# Reading a nanobody interface on ChpB

ChpB is an mRNA interferase from Enterobacterales, the RNA-cleaving toxin of a toxin–antitoxin pair.

Target sequence: MVKAKRPHKGQIWHINGDPVAGKEFKGPHYYLVVTDAQINTALGTSICVPITSGGNRARTQNVTVYLDGSSTDTGNITGCILCYQLRSLDLIARKATYSATLNEDIFEEVLSNIIDIIDPQI

Starting nanobody (VHH): QVQLVESGGGLVQAGGSLRLSCVVSGSSIRAYRLGWYRQAPGKQRELVAAIRPSGITDYVDSVKGRFTISKDNAKKTVYLQMNSLKPEDTADYFCNLSRKYNRPINVWGQGTQVTVSS

In silico complex, binder last:
């Protein structure tokens, strides 16, 4: 099947998220697409979270999800998904390129983290 | 079908320690909130400790510094390390697996009795 030209949830794309300000996540990075393809196409933007490629383990108190060689279909993307760094990004305008697809159970973990930030279960 | 089985309860002297385990079958645990609750006779079930998918933990004030919740995603197991036990900790302890959204679920174990003697 030809790779889809539109972003699908669970896909990881390489995106330059600049310009940004302050403590916002700077520079080109991998981003996980969180929103469904139908919504992404209809609105022209996708909600995404960045992946840090640094050697530092994720701070567990910052609501992060660790990625290793088993986390994606290619195994080439490692690091931590920063679940609270939500961005609405126009991937076409930013000339983003598809890279990999996140394993479904890891995507479910990311979604649970995002939901817990927005509406925590006590 | 998701099932939770607790173990590690028993009789222990005040000041002692116990480690509870809860093994989850029928699902991975990565995407769920896991909790330990307790119920003493004649009282309502209360939260003791919880661990979120992120690994963030929550504790009731009466156990802070004495109890530690942890999990092992590969073994599908959640633990409660209970130190410096007091007679007030005597209760049935229940494991819980839950998620509020995205195919919501709320499953309980059968419980394991902890009795702390003075």
């Amino acid at each position: 099947m030809v790779k889809a030209k539109r972003p699908h949830k669970g896909q990881i794309w390489h995106i330059n998220g600049d310009p940004v300000a302050g403590k916002e996540f700077k520079g080109p990075h991998y981003y996980l697409v969180v929103t469904d393809a139908q919504i992404n196409t209809a609105l022209g933007t996708s909600i995404c979270v960045p992946i840090t490629s640094g050697g530092n383990r994720a701070r567990t108190q910052n609501v992060t999800v660790y990625l290793d060689g088993s986390s994606t279909d290619t195994g080439n993307i490692t690091g931590c998904i920063l679940c609270y760094q939500l961005r609405s990004l126009d991937l076409i305008a930013r000339k983003a390129t598809y890279s990999a697809t996140l394993n479904e159970d890891i995507f479910e973990e990311v979604l649970s983290n995002i939901i817990d930030i927005i509406d925590p279960q006590i | 079908q998701v099932q939770l089985v607790e173990s590690g309860g028993g009789l222990v002297q005040a000041g002692g320690s116990l480690r509870l385990s809860c093994v989850v079958s029928g699902s991975s645990i990565r995407a769920y909130r896991l909790g330990w609750y307790r119920q003493a006779p004649g009282k309502q079930r209360e939260l003791v400790a919880a661990i979120r998918p992120s690994g963030i933990t929550d504790y009731v004030d009466s156990v802070k510094g004495r109890f530690t919740i942890s999990k092992d995603n590969a073994k599908k197991t959640v633990y409660l390390q209970m130190n410096s036990l007091k007679p007030e900790d005597t209760a049935d302890y229940f494991c819980n697996l839950s998620r509020k959204y995205n195919r919501p679920i709320n499953v309980w174990g059968q419980g394991t009795q902890v009795t702390v003697s003075s």

The site on ChpB comprises a helical stretch from Glu104 to Ile117, a tail from Asp119 to Ile122, and a loop carrying Asn62 and Val63. Numbering runs sequentially along each chain, without any antibody scheme. Every structure and binding outcome here is computed, not measured.

Each trial makes replacements in the best nanobody so far, called the incumbent, and is judged against it. The nanobody's three binding loops are CDR1, CDR2 and CDR3.

## The binding loops along the helix

Problem 1. Ser54 in CDR2 rests against the target's Val63. What does Ser54 to Trp do?

Solution. The variant is predicted to bind worse and is dropped. No reliable pose emerges, perhaps because the bulky indole cannot fit where serine sits.

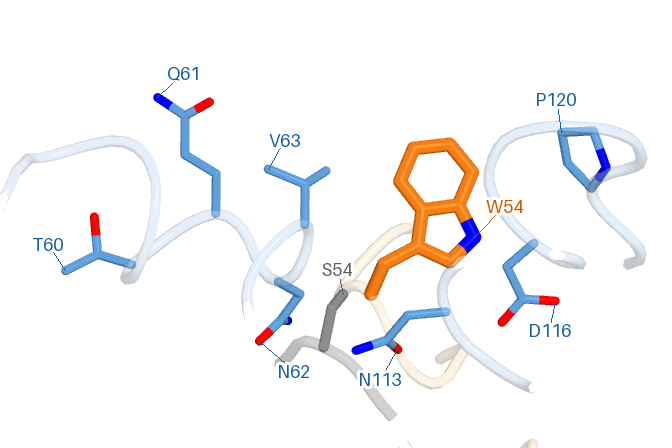
Ser54 to Trp near Val63, Asn113 and Asp116, with the old side chain gray, the new one orange and target residues blue. Dashes in these pictures mark polar contacts in a single prediction; only those that persist from model to model count as bonds in the text.

Problem 2. In CDR2, Arg52 forms a salt bridge with the target's Asp116, Pro53 touches Ser112, and Ser54 touches Val63. How do Arg52 to Trp, Pro53 to Leu and Ser54 to Thr fare together?

Solution. The set is a predicted loss, and the incumbent stays. The binding mode becomes uncertain. Losing a charge pair or proline's rigidity could matter, but the effects cannot be separated.

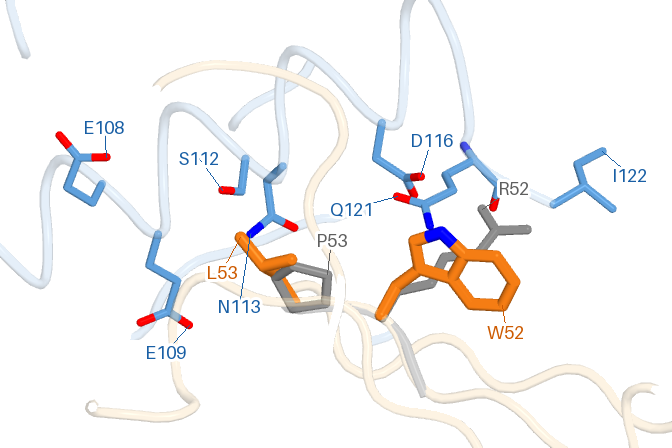
Arg52 to Trp and Pro53 to Leu, laid onto the earlier pose near target Ser112 and Asp116.

Problem 3. Pro53 contacts the target's Ser112, while Arg99 and Lys100 in CDR3 pair with its Glu108 and Asp119. What follows from Pro53 to Ile, Arg99 to Tyr and Lys100 to Thr?

Solution. The modelled interface deteriorates, so none is kept. The variant has no convincing placement. Removing two positive charges opposite an acidic surface is a plausible cause, though the proline changes too.

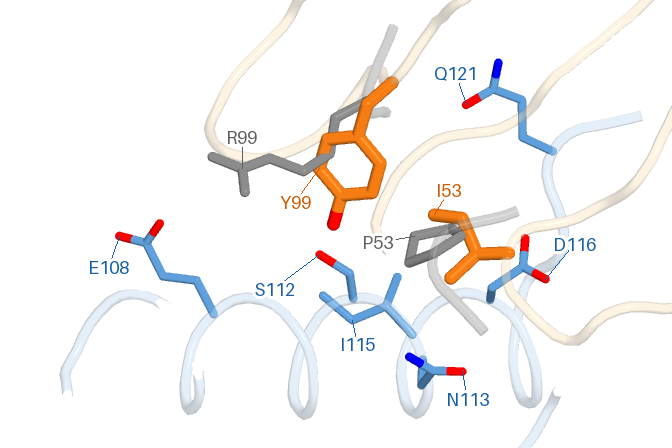
Pro53 to Ile and Arg99 to Tyr near target Glu108 and Ser112.

Problem 4. Arg30 in CDR1 lies against the target's Ile106 and Glu109, forming a salt bridge with the latter. What is the effect of Arg30 to His?

Solution. It is computed to be unfavorable, and arginine stays. The pose is unresolved. Histidine is shorter and mostly neutral, so it probably cannot sustain the salt bridge.

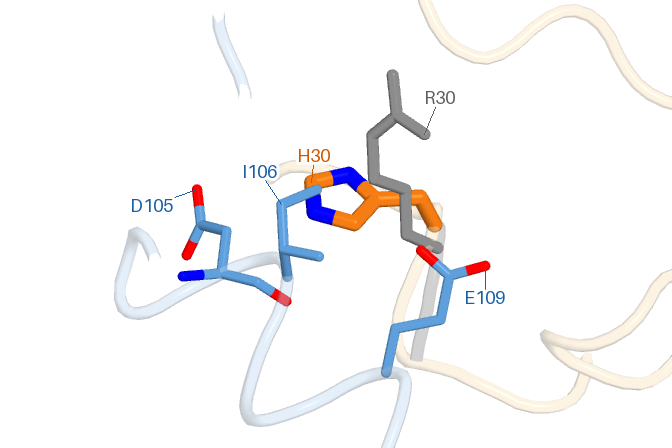
Arg30 to His beside target Ile106 and Glu109.

Problem 5. Ala31 in CDR1 touches the target's Glu108 and makes a backbone hydrogen bond to Ser112. How does Ala31 to Ser compare?

Solution. This variant is predicted to bind better and becomes the incumbent. Ser31 keeps both contacts, and the nanobody's Ser54 gains a backbone-to-backbone hydrogen bond with the target's Val63. The local contacts do not explain the gain, which may reflect a subtle reseating of the loops.

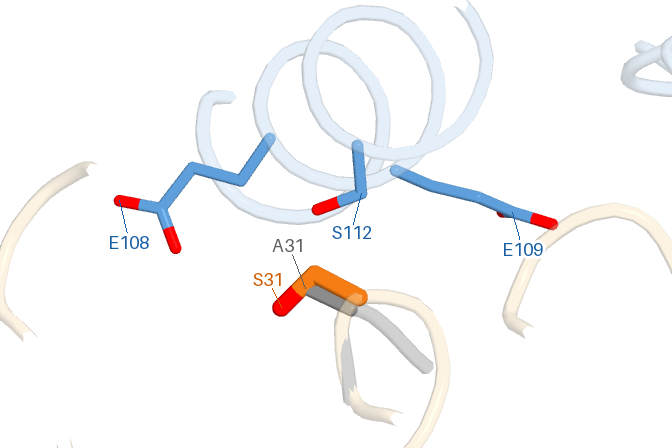
Ala31 to Ser beside target Glu108, Glu109 and Ser112.

Problem 6. Ser54 now both touches the target's Val63 and bonds to its backbone. What happens with Ser54 to Thr alone?

Solution. The modelled interface improves, and Thr54 is carried forward. It keeps the Val63 contacts, adds packing against Asn113 and Asp116, and hydrogen-bonds to Asp116. The extra methyl group probably fills a small space while orienting the hydroxyl. The loss in trial 2 evidently says little about threonine by itself.

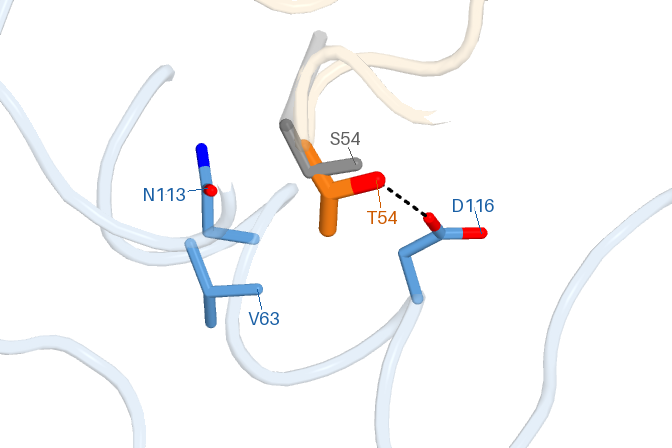
Ser54 to Thr among target Val63, Asn113 and Asp116.

Problem 7. Thr54 contacts the target's Val63, Asn113 and Asp116. Where does Thr54 to Ala lead?

Solution. To a predicted loss, so threonine remains. Alanine touches only Val63 and makes neither hydrogen bond. The nanobody's Arg52 gains a salt bridge with Asp116, while its Ser28 loses a hydrogen bond to the target's Asp105. The likeliest cause is the missing hydroxyl and packing at position 54.

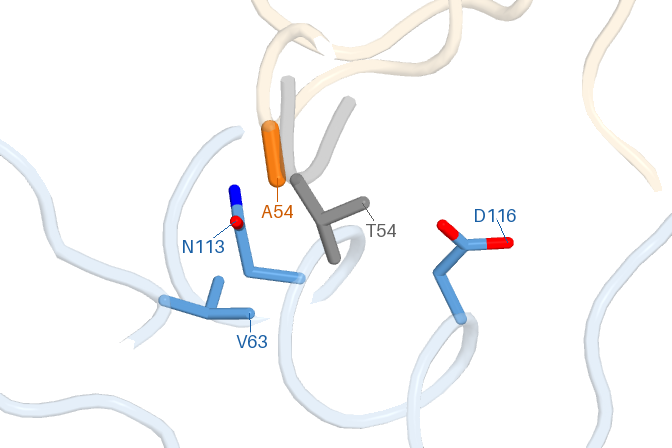
Thr54 to Ala among target Val63, Asn113 and Asp116.

## CDR3 and CDR1 opposite the acidic residues

Problem 8. Arg103 in CDR3 forms a salt bridge with the target's Glu108. What does Arg103 to Pro change?

Solution. It is predicted to be tolerated, with no clear difference, and the incumbent stands. Proline makes no lasting contact with ChpB. The lost bridge apparently contributes little, perhaps because the nanobody's Arg99 can also pair with Glu108.

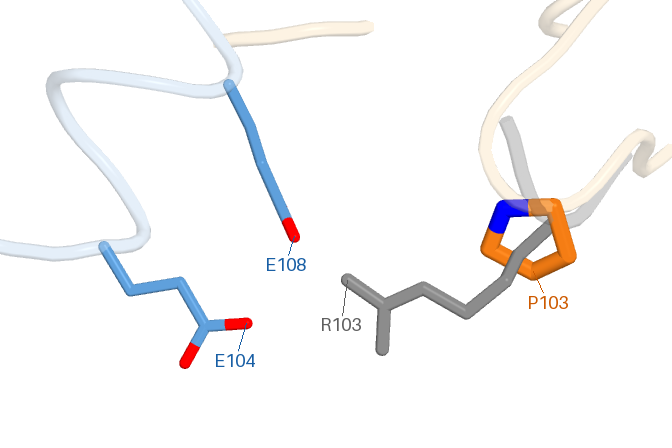
Arg103 to Pro near target Glu104 and Glu108.

Problem 9. Tyr101 in CDR3 lies against the target's Ile115 and Asp119 and hydrogen-bonds to the latter. How does Tyr101 to Lys fare?

Solution. It is predicted to be severely damaging and is discarded. No dependable pose remains. Lysine could in principle pair with aspartate, but it probably cannot replace a flat ring that covers a hydrophobic side chain while presenting a hydroxyl.

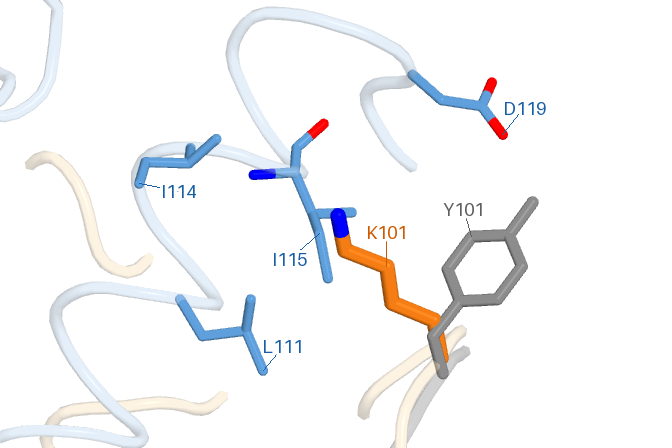
Tyr101 to Lys, laid onto the earlier pose near target Ile115 and Asp119.

Problem 10. Arg30 pairs with the target's Glu109, Ser31 meets Glu108 and Ser112, and Pro53 meets Ser112 and Asn113. What comes of Arg30 to Gln, Ser31 to Asp and Pro53 to Asn?

Solution. The combination is predicted to bind far worse and is set aside. Its placement is uncertain. CDR1 becomes more negative opposite two glutamates, which may cause repulsion, but no single replacement can be blamed.

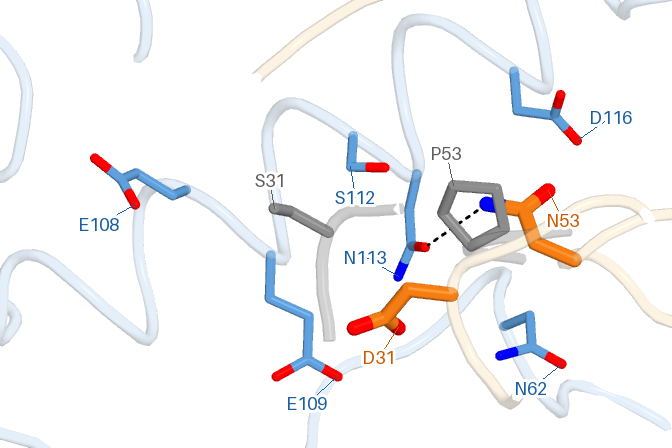
Pro53 to Asn and Ser31 to Asp near target Glu108, Glu109, Ser112 and Asn113.

Problem 11. Ser31 sits against the target's Glu108, with a backbone hydrogen bond to Ser112. What about Ser31 to Asn?

Solution. The result is a large predicted loss, and serine stays. The amide may fit poorly so close to the helix, although without a trustworthy pose the contacts cannot explain the size of the loss.

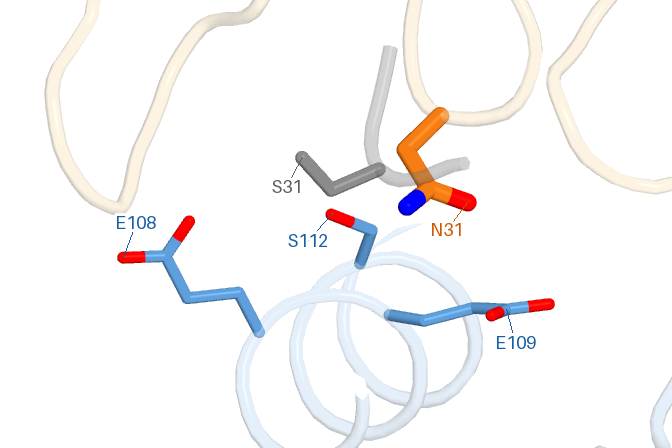
Ser31 to Asn beside target Glu108, Glu109 and Ser112.

## The target's tail and the neighboring helix

Problem 12. Arg33 in CDR1 touches the target's Gln121 and Ile122, Asp58 in CDR2 has no stable contact, and Ser98 in CDR3 hydrogen-bonds to Gln121. How do Arg33 to Leu, Asp58 to Trp and Ser98 to Tyr perform?

Solution. Together they are predicted to be advantageous, and all three enter the incumbent. Leu33 and Trp58 press against Ile122, and Tyr98 against Gln121. The nanobody's Arg52 gains Ile122 packing, plus a salt bridge and a hydrogen bond to Asp116, the latter to its backbone. Its Lys100 loses the bridge to Asp119, and its Ser28 the bond to Asp105. A hydrophobic cradle for Ile122 plausibly helps, but the credit belongs to the set.

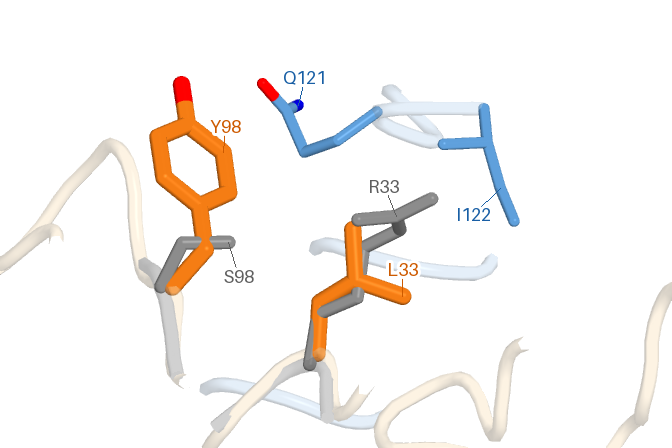
Arg33 to Leu and Ser98 to Tyr beside target Gln121 and Ile122.

Problem 13. Ser31 meets the target's Glu108 and Ser112, Tyr98 touches Gln121, and Asn102 in CDR3 touches Leu111. What results from Ser31 to Leu, Tyr98 to His and Asn102 to Ser?

Solution. The modelled interface deteriorates sharply, leaving the incumbent in place. No credible pose is found. Leucine may crowd the helix, though the other replacements could contribute.

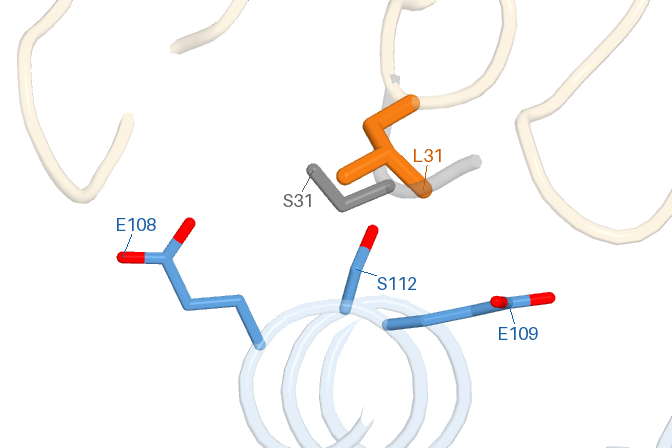
Ser31 to Leu beside target Glu108, Glu109 and Ser112.

Problem 14. Ser31 still contacts the target's Glu108 and Ser112. What does Ser31 to Asp do on its own?

Solution. It is computed to be unfavorable and is not adopted. Aspartate keeps the backbone bond to Ser112 and touches Glu109, but puts negative charge near both Glu108 and Glu109. The nanobody also loses Arg99's bridge to Glu108 and Pro53's backbone bond to Asn113. Repulsion probably contributes, yet neutral asparagine suffered more in an earlier incumbent, so charge cannot be the whole story here.

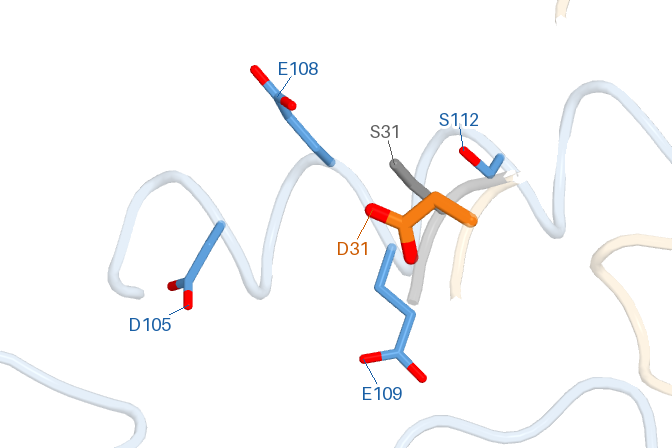
Ser31 to Asp near target Glu108, Glu109 and Ser112.

## Contacts across the loop, helix and tail

Problem 15. Ile56 in CDR2 rests on the target's Asn62. What is the outcome of Ile56 to Ala?

Solution. The variant is predicted to bind worse, so isoleucine is retained. Alanine only grazes Asn62, suggesting that the longer side chain supplies useful packing even against a polar partner.

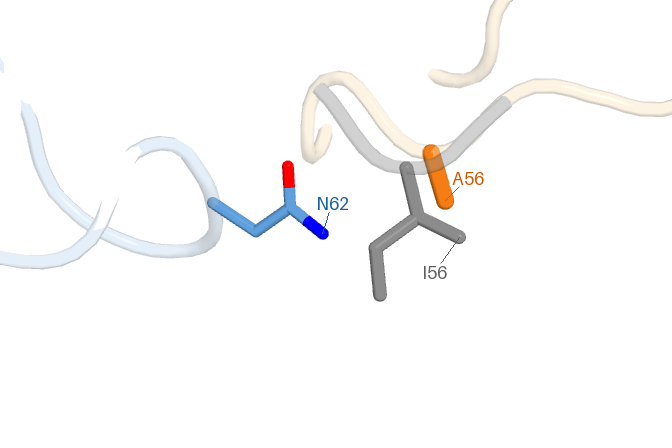
Ile56 to Ala beside target Asn62.

Problem 16. Tyr98 lies against the target's Gln121. How does Tyr98 to Asn compare?

Solution. Predicted binding is essentially unchanged, and the incumbent keeps tyrosine. Asparagine hydrogen-bonds to Gln121, and the nanobody's Lys100 adds a backbone hydrogen bond to the same residue. Polar bonding seems to substitute for packing, so the ring is probably not essential to the gain in trial 12.

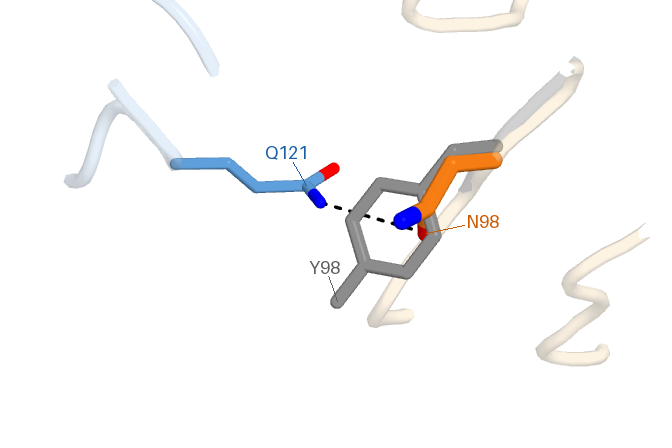
Tyr98 to Asn beside target Gln121.

Problem 17. Thr54 touches the target's Val63, Asn113 and Asp116, with hydrogen bonds to Val63 and Asp116. What does Thr54 to Gln bring?

Solution. A large predicted loss, so it is rejected. Glutamine touches Asn62 and Asp116, hydrogen-bonds to Asp116 and makes a backbone bond to Asn113, but abandons Val63. The nanobody's Pro53 loses its Asn113 bond and Asp116 packing, although its Lys100 gains a backbone bond to Gln121. The longer side chain probably displaces CDR2 from a snug seat.

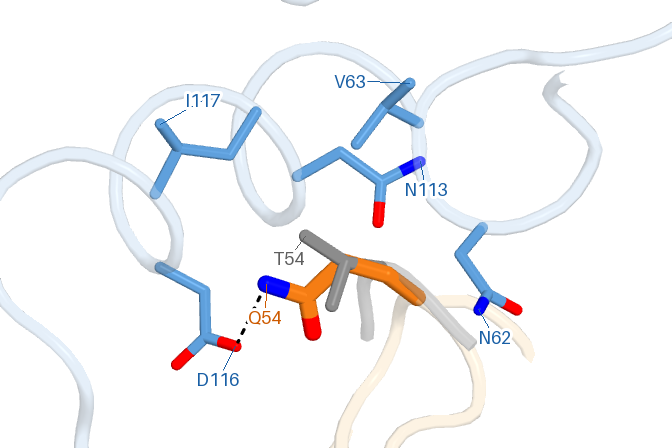
Thr54 to Gln among target Asn62, Val63, Asn113 and Asp116.

Problem 18. Leu33 touches the target's Ile122, Tyr101 engages Ile115 and Asp119, and Arg103 pairs with Glu104 and Glu108. How do Leu33 to Gly, Tyr101 to Arg and Arg103 to Leu fare?

Solution. They are predicted to be severely damaging, and none is carried forward. The pose is undetermined. Trials 8 and 9 make losing Tyr101 a likelier culprit than losing Arg103, but glycine also strips packing from Ile122.

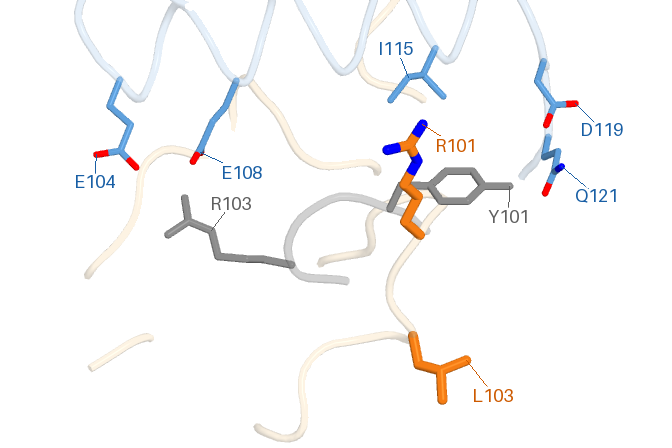
Tyr101 to Arg and Arg103 to Leu near target Glu104, Glu108, Ile115 and Asp119.

Problem 19. Ser31 meets the target's Glu108 and Ser112, Arg52 engages Asp116 and Ile122, and Tyr98 touches Gln121. What follows from Ser31 to Thr, Arg52 to Tyr and Tyr98 to Ser?

Solution. This variant is predicted to bind far worse, and the incumbent holds. It has no well-defined pose. Losing arginine's salt bridge or adding a branch at position 31 might be responsible, but neither is tested alone.

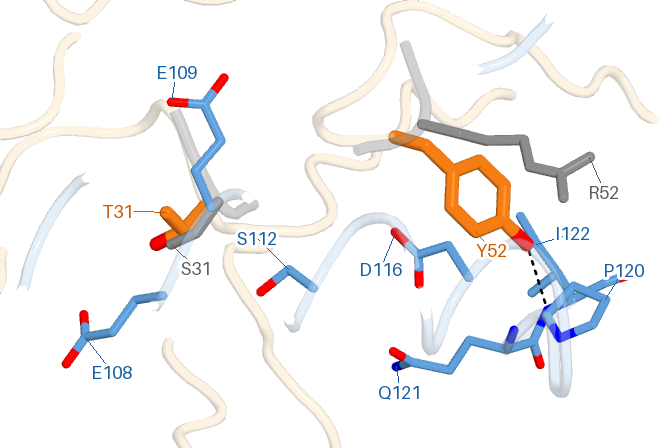
Arg52 to Tyr and Ser31 to Thr near target Glu108, Ser112, Asp116 and Ile122.

## What ChpB wants from a binder

The best design comes from trial 12 and carries Ala31 to Ser, Arg33 to Leu, Ser54 to Thr, Asp58 to Trp and Ser98 to Tyr. It is predicted to bind far better than the start, with moderate confidence in its modelled interface.

Final nanobody: QVQLVESGGGLVQAGGSLRLSCVVSGSSIRSYLLGWYRQAPGKQRELVAAIRPTGITWYVDSVKGRFTISKDNAKKTVYLQMNSLKPEDTADYFCNLYRKYNRPINVWGQGTQVTVSS

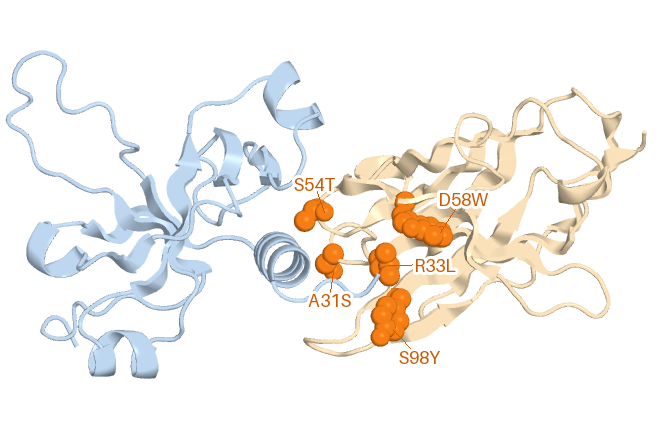
The whole final complex, with ChpB pale blue, the nanobody pale orange and side chains that differ from the start as orange spheres.

The predictions favor small hydroxyl-bearing residues close to the helix: Ser31 against the target's Glu108 and Ser112, and Thr54 among its Val63, Asn113 and Asp116. They also favor Arg30 opposite Glu109, Tyr101 across Ile115 and Asp119, and the bulk of Ile56 against Asn62.

Hydrophobic Leu33 and Trp58 around the target's Ile122, and keeping the nanobody's Arg52 and Pro53 near Asp116, are supported only by combined replacements. There is more freedom at nanobody position 98, where tyrosine and asparagine fare alike, and at 103, where a salt bridge appears dispensable.

The predictions argue against larger or acidic side chains at nanobody position 31, alanine or long and bulky residues at 54, and trading the ring at 101 for a positive charge, however acidic the surrounding target surface.